# A nanobody against a Deferribacterales head decoration protein

A surface rich in alanine, serine and threonine gives a binder little to hold. Small side chains bury little area, so recognition has to draw on close fit and on hydrogen bonds, including those to exposed backbone. This is the problem posed by a site on the head decoration protein from Deferribacterales, formed largely of loops with some strand and helix. All structures and binding effects described here are predicted by computation, and none is an experimental result.

Target sequence: MATVNGIIGHQTVTDKSVIDDRHPAVIRFKQFKADNGTIPAGEIVALDANGYVVSYDPASAATEATPVGVCIMDTDTSKDTIGNVVVHGTVIGKNLLTNGTASKPEETAALEANTLIWSF

Starting nanobody: EVQLVESGGGLVQPGRSLTLSCAASGFTVSNYPMGWYRQAPGKQRELVAAIRNDKTDYADSVKGRFTISRDNAKNSIYLQMNSLRPEDTALYYCARVLTVIGSYELVWGQGTQVTVSS

Structure prediction before any mutation:
């Protein structure tokens, strides 16, 4: 593995990495809801009524308002319905997204309150 | 014992209205996210309406026609269904959401059948 720094690797100021090194991540392959757009790396995710992964929606009154993990790579649900989700460990807080936009403190708090994931 | 009992379903003509009821026992409905879901033959179960801490949410296909409500004194939730269409035909379930770490559990009632046909 090439080092990013000093080079092209990828330790850049725009680092899109989701996993924080303080705790090894537990990552599960999960079934995403088909044809539900692209879920970006860093997106806080939840489950719909059928157990499929969707974006966490803090405005929802349904199961989508309860975070279950963090998506770790862009997942185009029109092509692949299997994606990688961090379910335990530590994540880089500045890279967390809610509906594609940098997560607010209350959204990060909801993740931490409902999962075994901490952000740094 | 947690129980959810749906009622109010039936056969109705398009354009008519129905009110579904869900009586809960063994828990207080206002303490949990609650919802109405439906499943038509050959299709996946889908959210119809949800209620959580006075927020409500609706499937796009029913917005403006259906209304979820809660009566805490009767420990019940309701679904008012107006302007019914044949595509609303389904088995309708009341559900309670219980959040667990990294997931959720749904407690379902037995369902009540709504059939809309001319």
């Amino acid at each position: 593995m090439a080092t990013v720094n000093g080079i092209i690797g990828h330790q850049t100021v725009t680092d899109k990495s989701v996993i924080d090194d303080r705790h090894p991540a537990v990552i599960r392959f999960k079934q995403f809801k088909a044809d539900n757009g692209t879920i970006p790396a860093g997106e806080i995710v939840a489950l719909d009524a059928n157990g499929y992964v969707v974006s966490y929606d803090p405005a929802s009154a349904a199961t989508e308002a309860t975070p279950v993990g963090v998506c770790i790579m862009d997942t185009d649900t029109s092509k692949d319905t299997i994606g990688n989700v961090v379910v335990h460990g530590t994540v880089i807080g500045k890279n967390l997204l809610t509906n594609g936009t940098a997560s607010k403190p209350e959204e990060t708090a909801a993740l931490e309150a409902n999962t075994l994931i901490w952000s740094f | 014992e947690v129980q959810l009992v749906e009622s109010g379903g039936g056969l109705v003509q398009p354009g008519r209205s129905l009110t579904l009821s869900c009586a809960a026992s063994g828990f207080t409905v206002s303490n949990y996210p609650m919802g109405w879901y439906r499943q038509a033959p050959g299709k996946q179960r889908e959210l119809v309406a949800a209620i959580r801490n006075d927020k409500t949410d609706y499937a796009d296909s029913v917005k403006g026609r259906f209304t979820i409500s809660r009566d805490n004194a009767k420990n019940s939730i309701y679904l008012q269904m107006n302007s019914l269409r044949p595509e609303d035909t389904a088995l309708y379930y009341c559900a309670r959401v219980l959040t667990v770490i990294g997931s959720y559990e749904l407690v379902w009632g037995q369902g009540t059948q709504v059939t809309v046909s001319s």

Numbering runs sequentially along each chain, not by an antibody scheme. At the start, the nanobody's second binding loop, CDR2, lies against the target stretch from Pro58 to Thr66. In its third, CDR3, Tyr104 rests on the target's Leu47, Asp48, Ala49 and Thr63, while Ile101 reaches the target's Thr115 and Leu116. Framework residues add further contacts. Each round alters the current lead, the best design so far, and is judged against it.

## CDR3 beside the target's Val68 and Thr63

Round 1 changes the binder's Ser103 to Asp, and the ranking is essentially unchanged. Both side chains only graze the target's Leu47 and Val68, which may explain why a charge is tolerated here. The starting design remains the current lead.

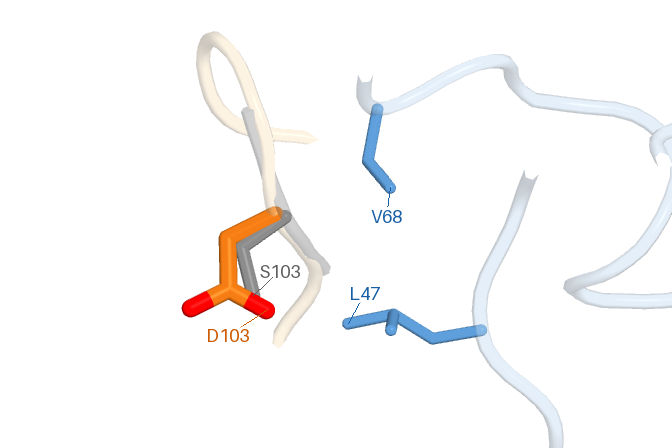
Ser103 to Asp near the target's Leu47 and Val68, with the old side chain gray, the new one orange and target residues blue. The close-ups each come from a single predicted structure, whose polar contacts are dashed; only those that persist from model to model count as bonds in the text.

In round 2, Val97 to Ile ranks higher and becomes the current lead. Valine touches the target's Thr63, whereas isoleucine, one carbon larger, also reaches Ala62. Elsewhere, the binder's Asp57 gains a hydrogen bond to the target's Ala61 backbone, Thr99 gains one to the target's Thr66, and Ile101 meets the target's Asn114. A slightly fuller nonpolar side chain may help both loops settle.

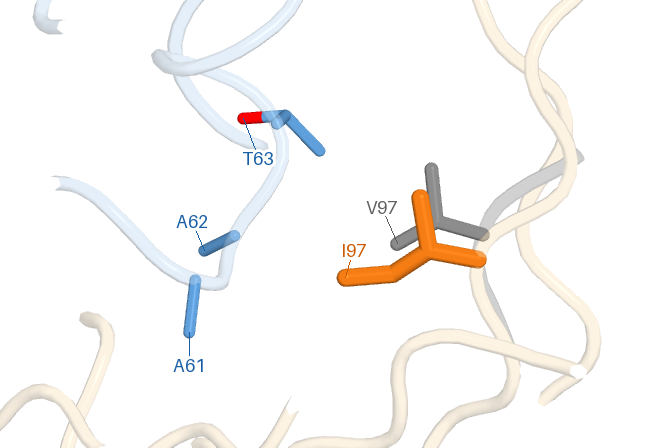
Val97 to Ile beside the target's Ala61, Ala62 and Thr63.

## Across CDR2 and CDR3

Round 3 tries Lys55 to Glu, which ranks far lower. The lysine hydrogen-bonds to the target's Pro58 backbone and lies against Ala61, but the variant has no reliable predicted placement. Glutamate cannot donate a hydrogen bond to a backbone carbonyl, a plausible reason for the drop.

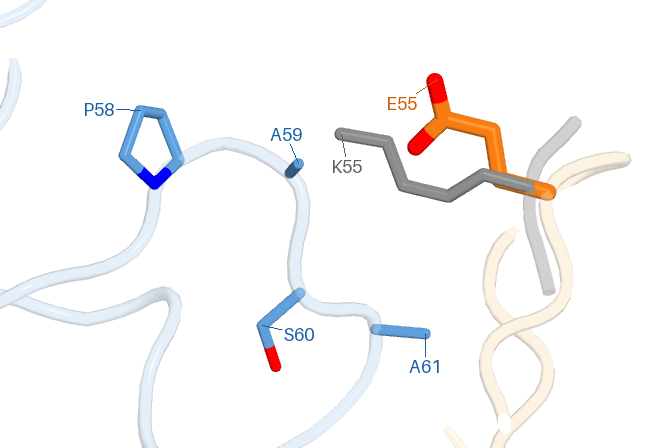
Lys55 to Glu, overlaid on the earlier pose, with the target's Pro58 through Ala61.

Gly102 to Leu and Leu106 to Phe, paired in round 4, rank much lower. In the current lead, Gly102 shares a backbone hydrogen bond with the target's Asn114, and Leu106 covers the target's Ala49. The variant cannot be placed with confidence. Losing glycine's conformational freedom or adding a bulky ring could each be responsible.

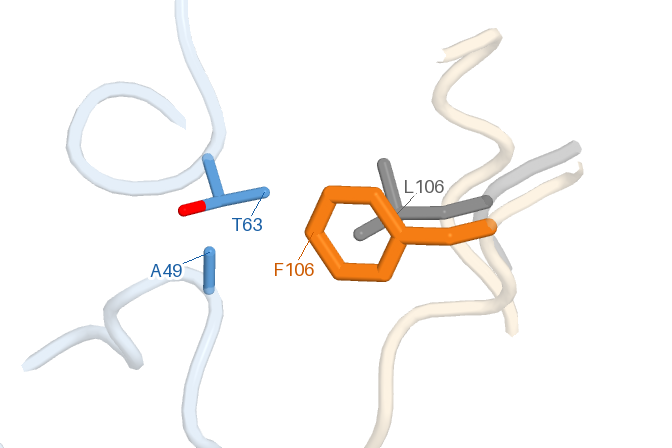
Leu106 to Phe near the target's Ala49 and Thr63.

Round 5 combines Arg52 to Trp with Ser103 to Phe and ranks far lower. Arginine rests on the target's Ala61, while serine skims the target's Leu47, Thr66 and Val68. The new aromatic rings may be hard to accommodate, though no dependable complex emerges to show how.

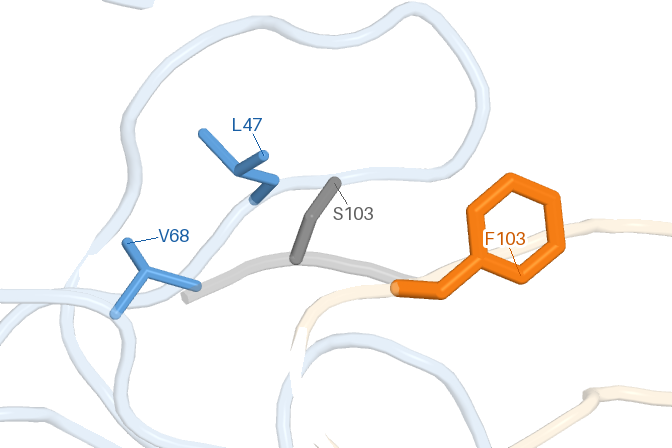
Ser103 to Phe, overlaid on the earlier pose, near the target's Leu47 and Val68.

With Ile51 to Tyr and Thr99 to Gln, round 6 falls far below the current lead. Ile51 hardly meets the target's Ala61, but Thr99 both touches and hydrogen-bonds to the target's Thr66. The variant's contacts are uncertain, and either larger side chain might distort its loop.

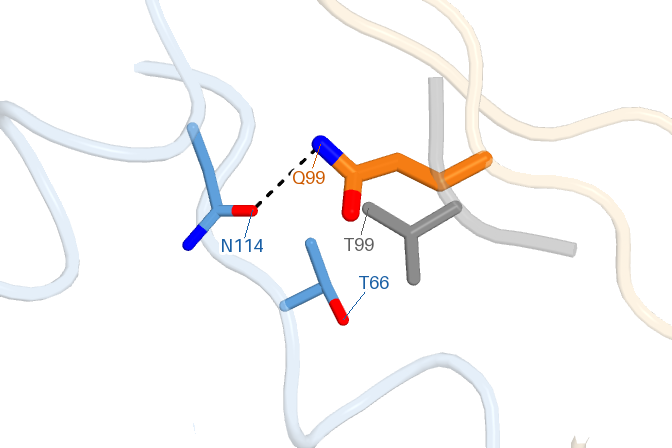
Thr99 to Gln with the target's Thr66 and Asn114.

## Around the target's Ala61

Round 7 makes Lys55 to Tyr and Asp57 to Leu, and the design ranks much lower. Both original residues lie against the target's Ala61, and between them they hydrogen-bond to its backbone, to the Pro58 backbone and to Ser60. Leucine cannot replace aspartate's polar bonds, which may be partly why no convincing arrangement is predicted.

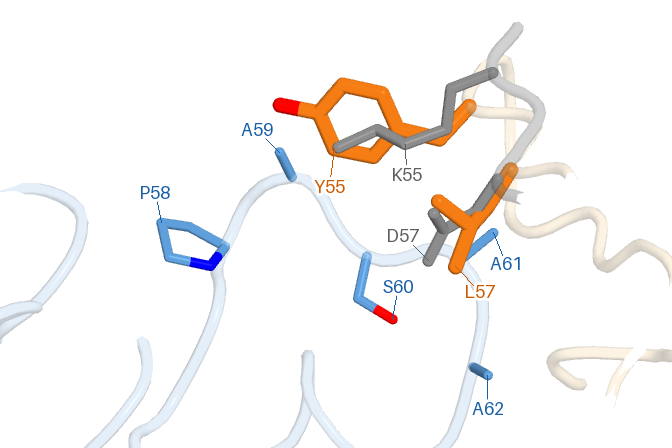
Lys55 to Tyr and Asp57 to Leu along the target's Pro58 through Ala62.

Asp57 to Asn and Leu106 to Tyr follow in round 8, also ranking far lower. The binder's position becomes uncertain. Asparagine keeps aspartate's size but removes the charge beside the target's Ser60 and Ala61, and tyrosine adds bulk where leucine meets the target's Ala49. The two effects cannot be separated.

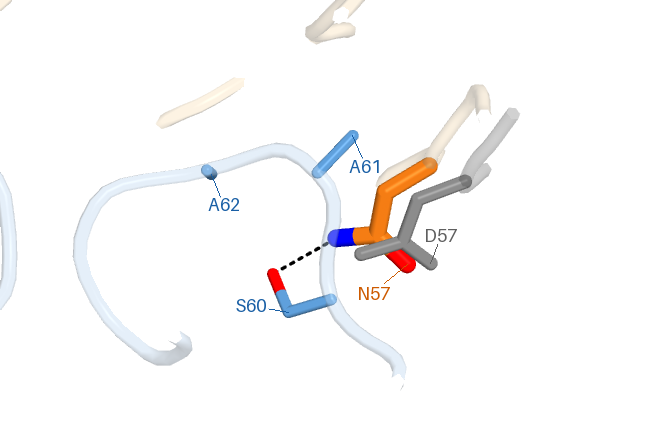
Asp57 to Asn beside the target's Ser60, Ala61 and Ala62.

In round 9, Arg52 to Met with Ile97 to Ser ranks much lower. The original pair covers the target's Ala61, Ala62 and Thr63, and the variant finds no trustworthy fit. Lost nonpolar bulk at position 97 would agree with round 2, but the methionine may also contribute.

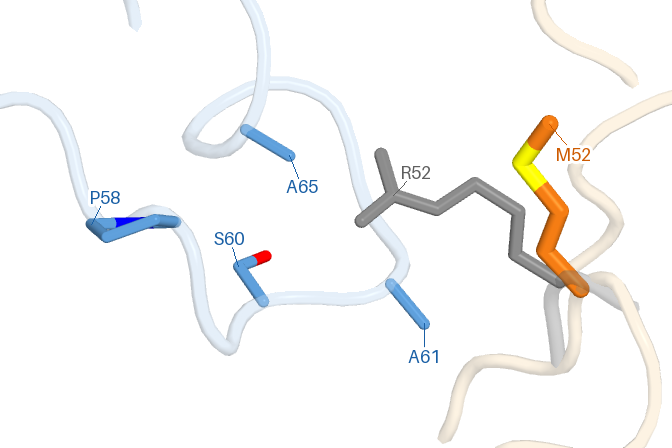
Arg52 to Met, overlaid on the earlier pose, with the target's Pro58, Ser60, Ala61 and Ala65.

Round 10 pairs Ala50 to Tyr with Ile51 to Val, for a far lower ranking. Ala50 sits against the target's Ala61 and Ala62, while Ile51 only brushes Ala61. A space suited to a methyl group probably cannot take a ring, although the new geometry is unresolved.

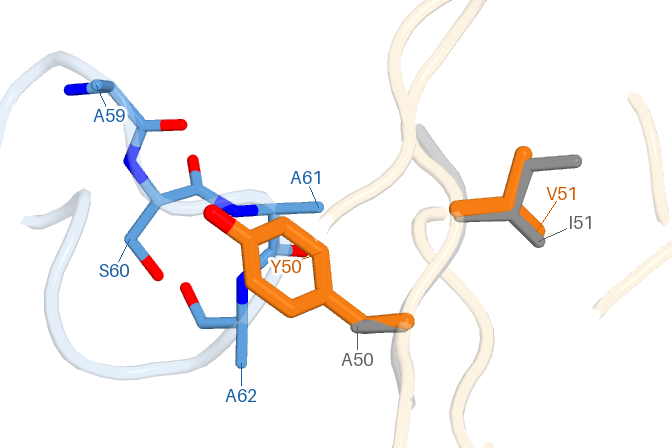
Ala50 to Tyr and Ile51 to Val, overlaid on the earlier pose, with the target's Ala59 through Ala62.

The round 11 variant, Pro33 to Asp in CDR1 plus Arg52 to Val, ranks much lower. The target's Ala61 had light contact with the proline and firmer contact with the arginine, and now no placement is secure. Lost rigidity, shorter reach or the shift toward negative charge could all matter.

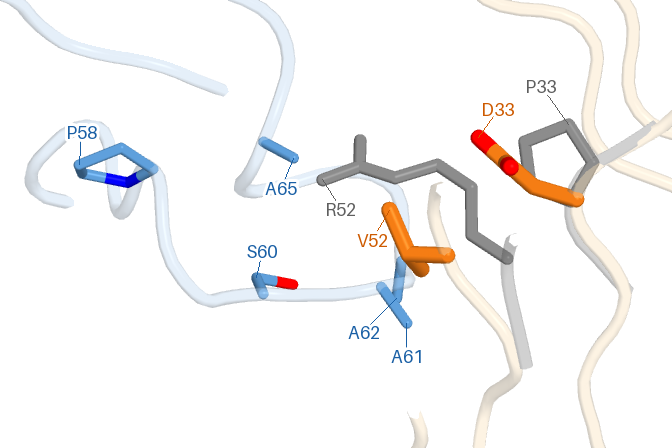
Pro33 to Asp and Arg52 to Val, overlaid on the earlier pose, near the target's Ser60, Ala61 and Ala62.

Round 12 brings Ala50 to Phe and Asp57 to Asn, and ranks far lower. Both positions face the target's Ala61, so crowding and altered hydrogen bonding may act together, but the complex is too uncertain to tell. The current lead still carries only Val97 to Ile.

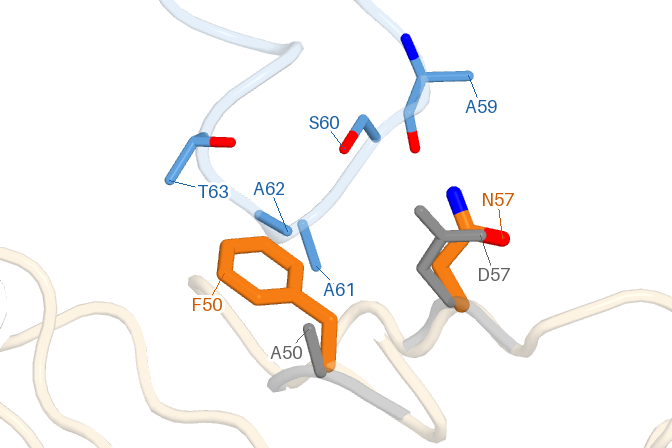
Ala50 to Phe and Asp57 to Asn, overlaid on the earlier pose, with the target's Ala59 through Thr63.

## Near the target's Thr66

Thr99 to Pro and Val100 to Leu rank higher in round 13, and both are carried forward. Proline stays against the target's Thr66 but gives up threonine's hydrogen bond, so that bond appears dispensable. Leucine lightly touches the target's Thr66 as well as Asn114, which valine already grazed. Proline may stiffen CDR3 in a suitable shape, though neither substitution can be credited alone.

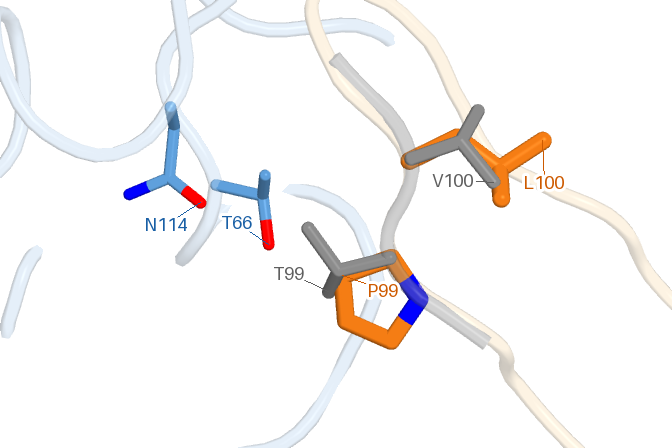
Thr99 to Pro and Val100 to Leu beside the target's Thr66 and Asn114.

Round 14 combines Ile51 to Leu with Ser103 to Glu and ranks far lower. Position 51 still just brushes the target's Ala61. Glutamate keeps serine's faint contacts with the target's Thr66 and Val68 and also skims its Leu47. These small differences do not explain the drop.

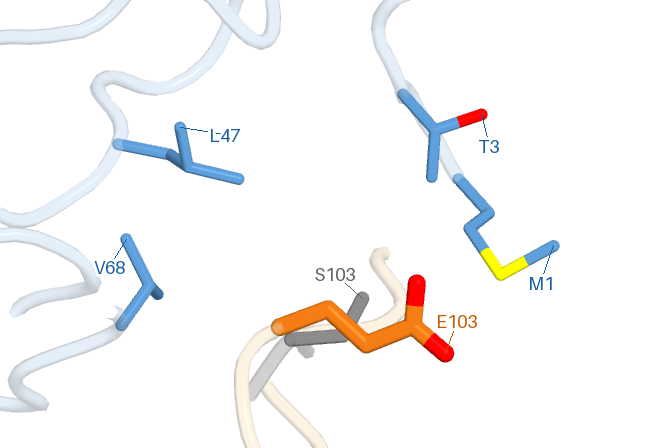
Ser103 to Glu with the target's Met1, Thr3, Leu47 and Val68.

## CDR2 and neighbouring CDR1

In round 15, Asn53 to Asp and Thr56 to Leu rank higher and join the current lead. Neither position has a persistent target contact before or after. An effect on CDR2's shape or charge is possible, but the contacts offer no explanation.

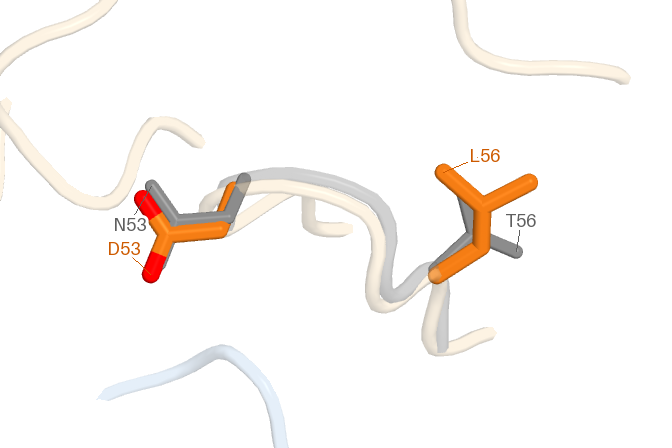
Asn53 to Asp and Thr56 to Leu, with no target residue close enough to draw.

Pro33 to Leu, alone in round 16, ranks much lower. Proline scarcely reaches the target's Ala61, yet the variant has no well-defined position on the target. This suggests that the compact, rigid ring supports the shape of the binding loops.

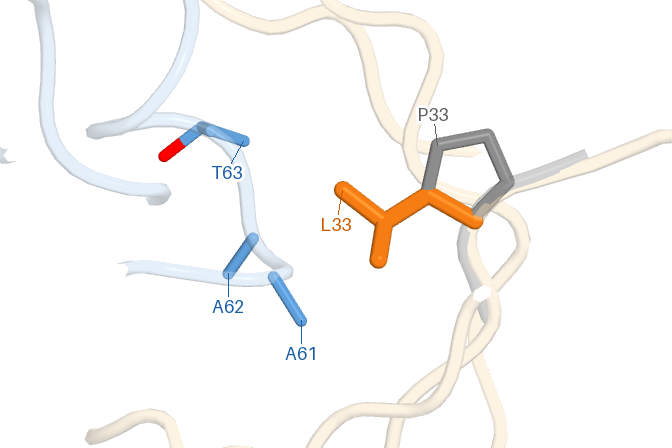
Pro33 to Leu, overlaid on the earlier pose, near the target's Ala61, Ala62 and Thr63.

Round 17 changes Lys55 to Trp, which ranks lower and is not kept. The hydrogen bond to the target's Pro58 backbone disappears, leaving glancing contacts with Pro58, Ser60 and Ala61. The rigid indole seems a poor substitute for a flexible chain tipped with a hydrogen-bond donor.

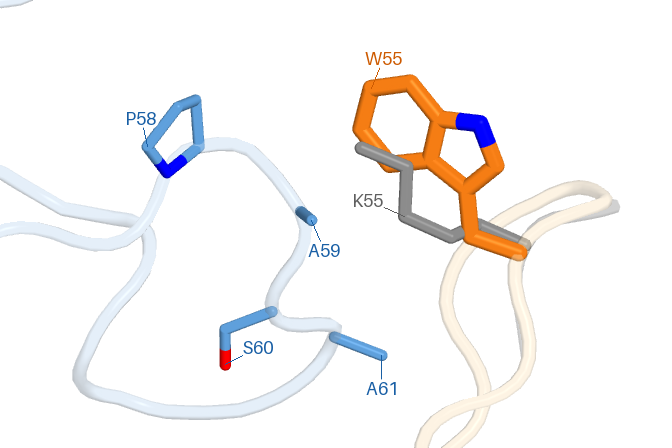
Lys55 to Trp beside the target's Pro58 through Ala61.

## The whole interface

The best design is that of round 15, carrying Asn53 to Asp, Thr56 to Leu, Val97 to Ile, Thr99 to Pro and Val100 to Leu. It ranks far higher than the start, and its interface is predicted with moderate confidence.

Final nanobody: EVQLVESGGGLVQPGRSLTLSCAASGFTVSNYPMGWYRQAPGKQRELVAAIRDDKLDYADSVKGRFTISRDNAKNSIYLQMNSLRPEDTALYYCARILPLIGSYELVWGQGTQVTVSS

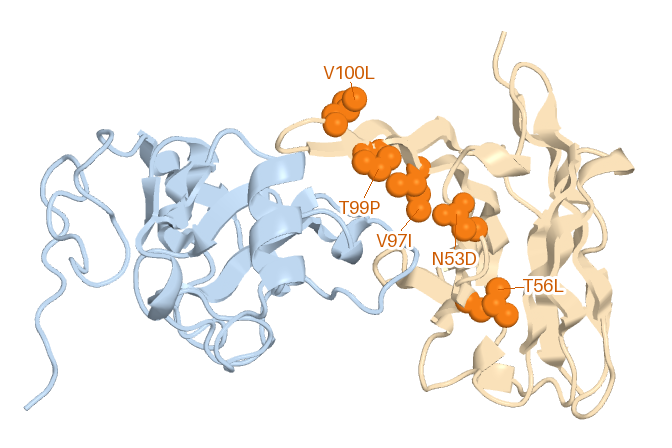
The final complex, with the target pale blue, the binder pale orange and side chains that differ from the start as orange spheres.

Against the target's Pro58 to Thr63 stretch, the predictions favor a binder with nonpolar Ile97 and a flexible donor, Lys55. They also support keeping a small Ala50, a long Arg52 and a hydrogen-bonding Asp57, although these are changed only alongside other positions. Pro33 is preferred despite its slight contact, and Pro99 with Leu100 and Asp53 with Leu56 are favored as pairs.

Elsewhere in the modelled complex, the binder's Tyr37, Tyr104, Leu106 and Trp108 surround the target's Ala49 with aromatic and aliphatic surface, and Tyr104 hydrogen-bonds to nearby target backbone. The binder's Gln44 and Arg45 backbone bond to the target's Tyr52 and Asn50, respectively, while its Ile101 and Gly102 hold the target's Asn114 to Leu116 segment. Most of these positions are never varied.

The predictions disfavor glutamate or tryptophan at position 55 and leucine at position 33. Every variant with a new aromatic ring ranks lower, though most carry a second substitution. Overall, they favor modest aliphatic additions that preserve the hydrogen bonds to the target's backbone.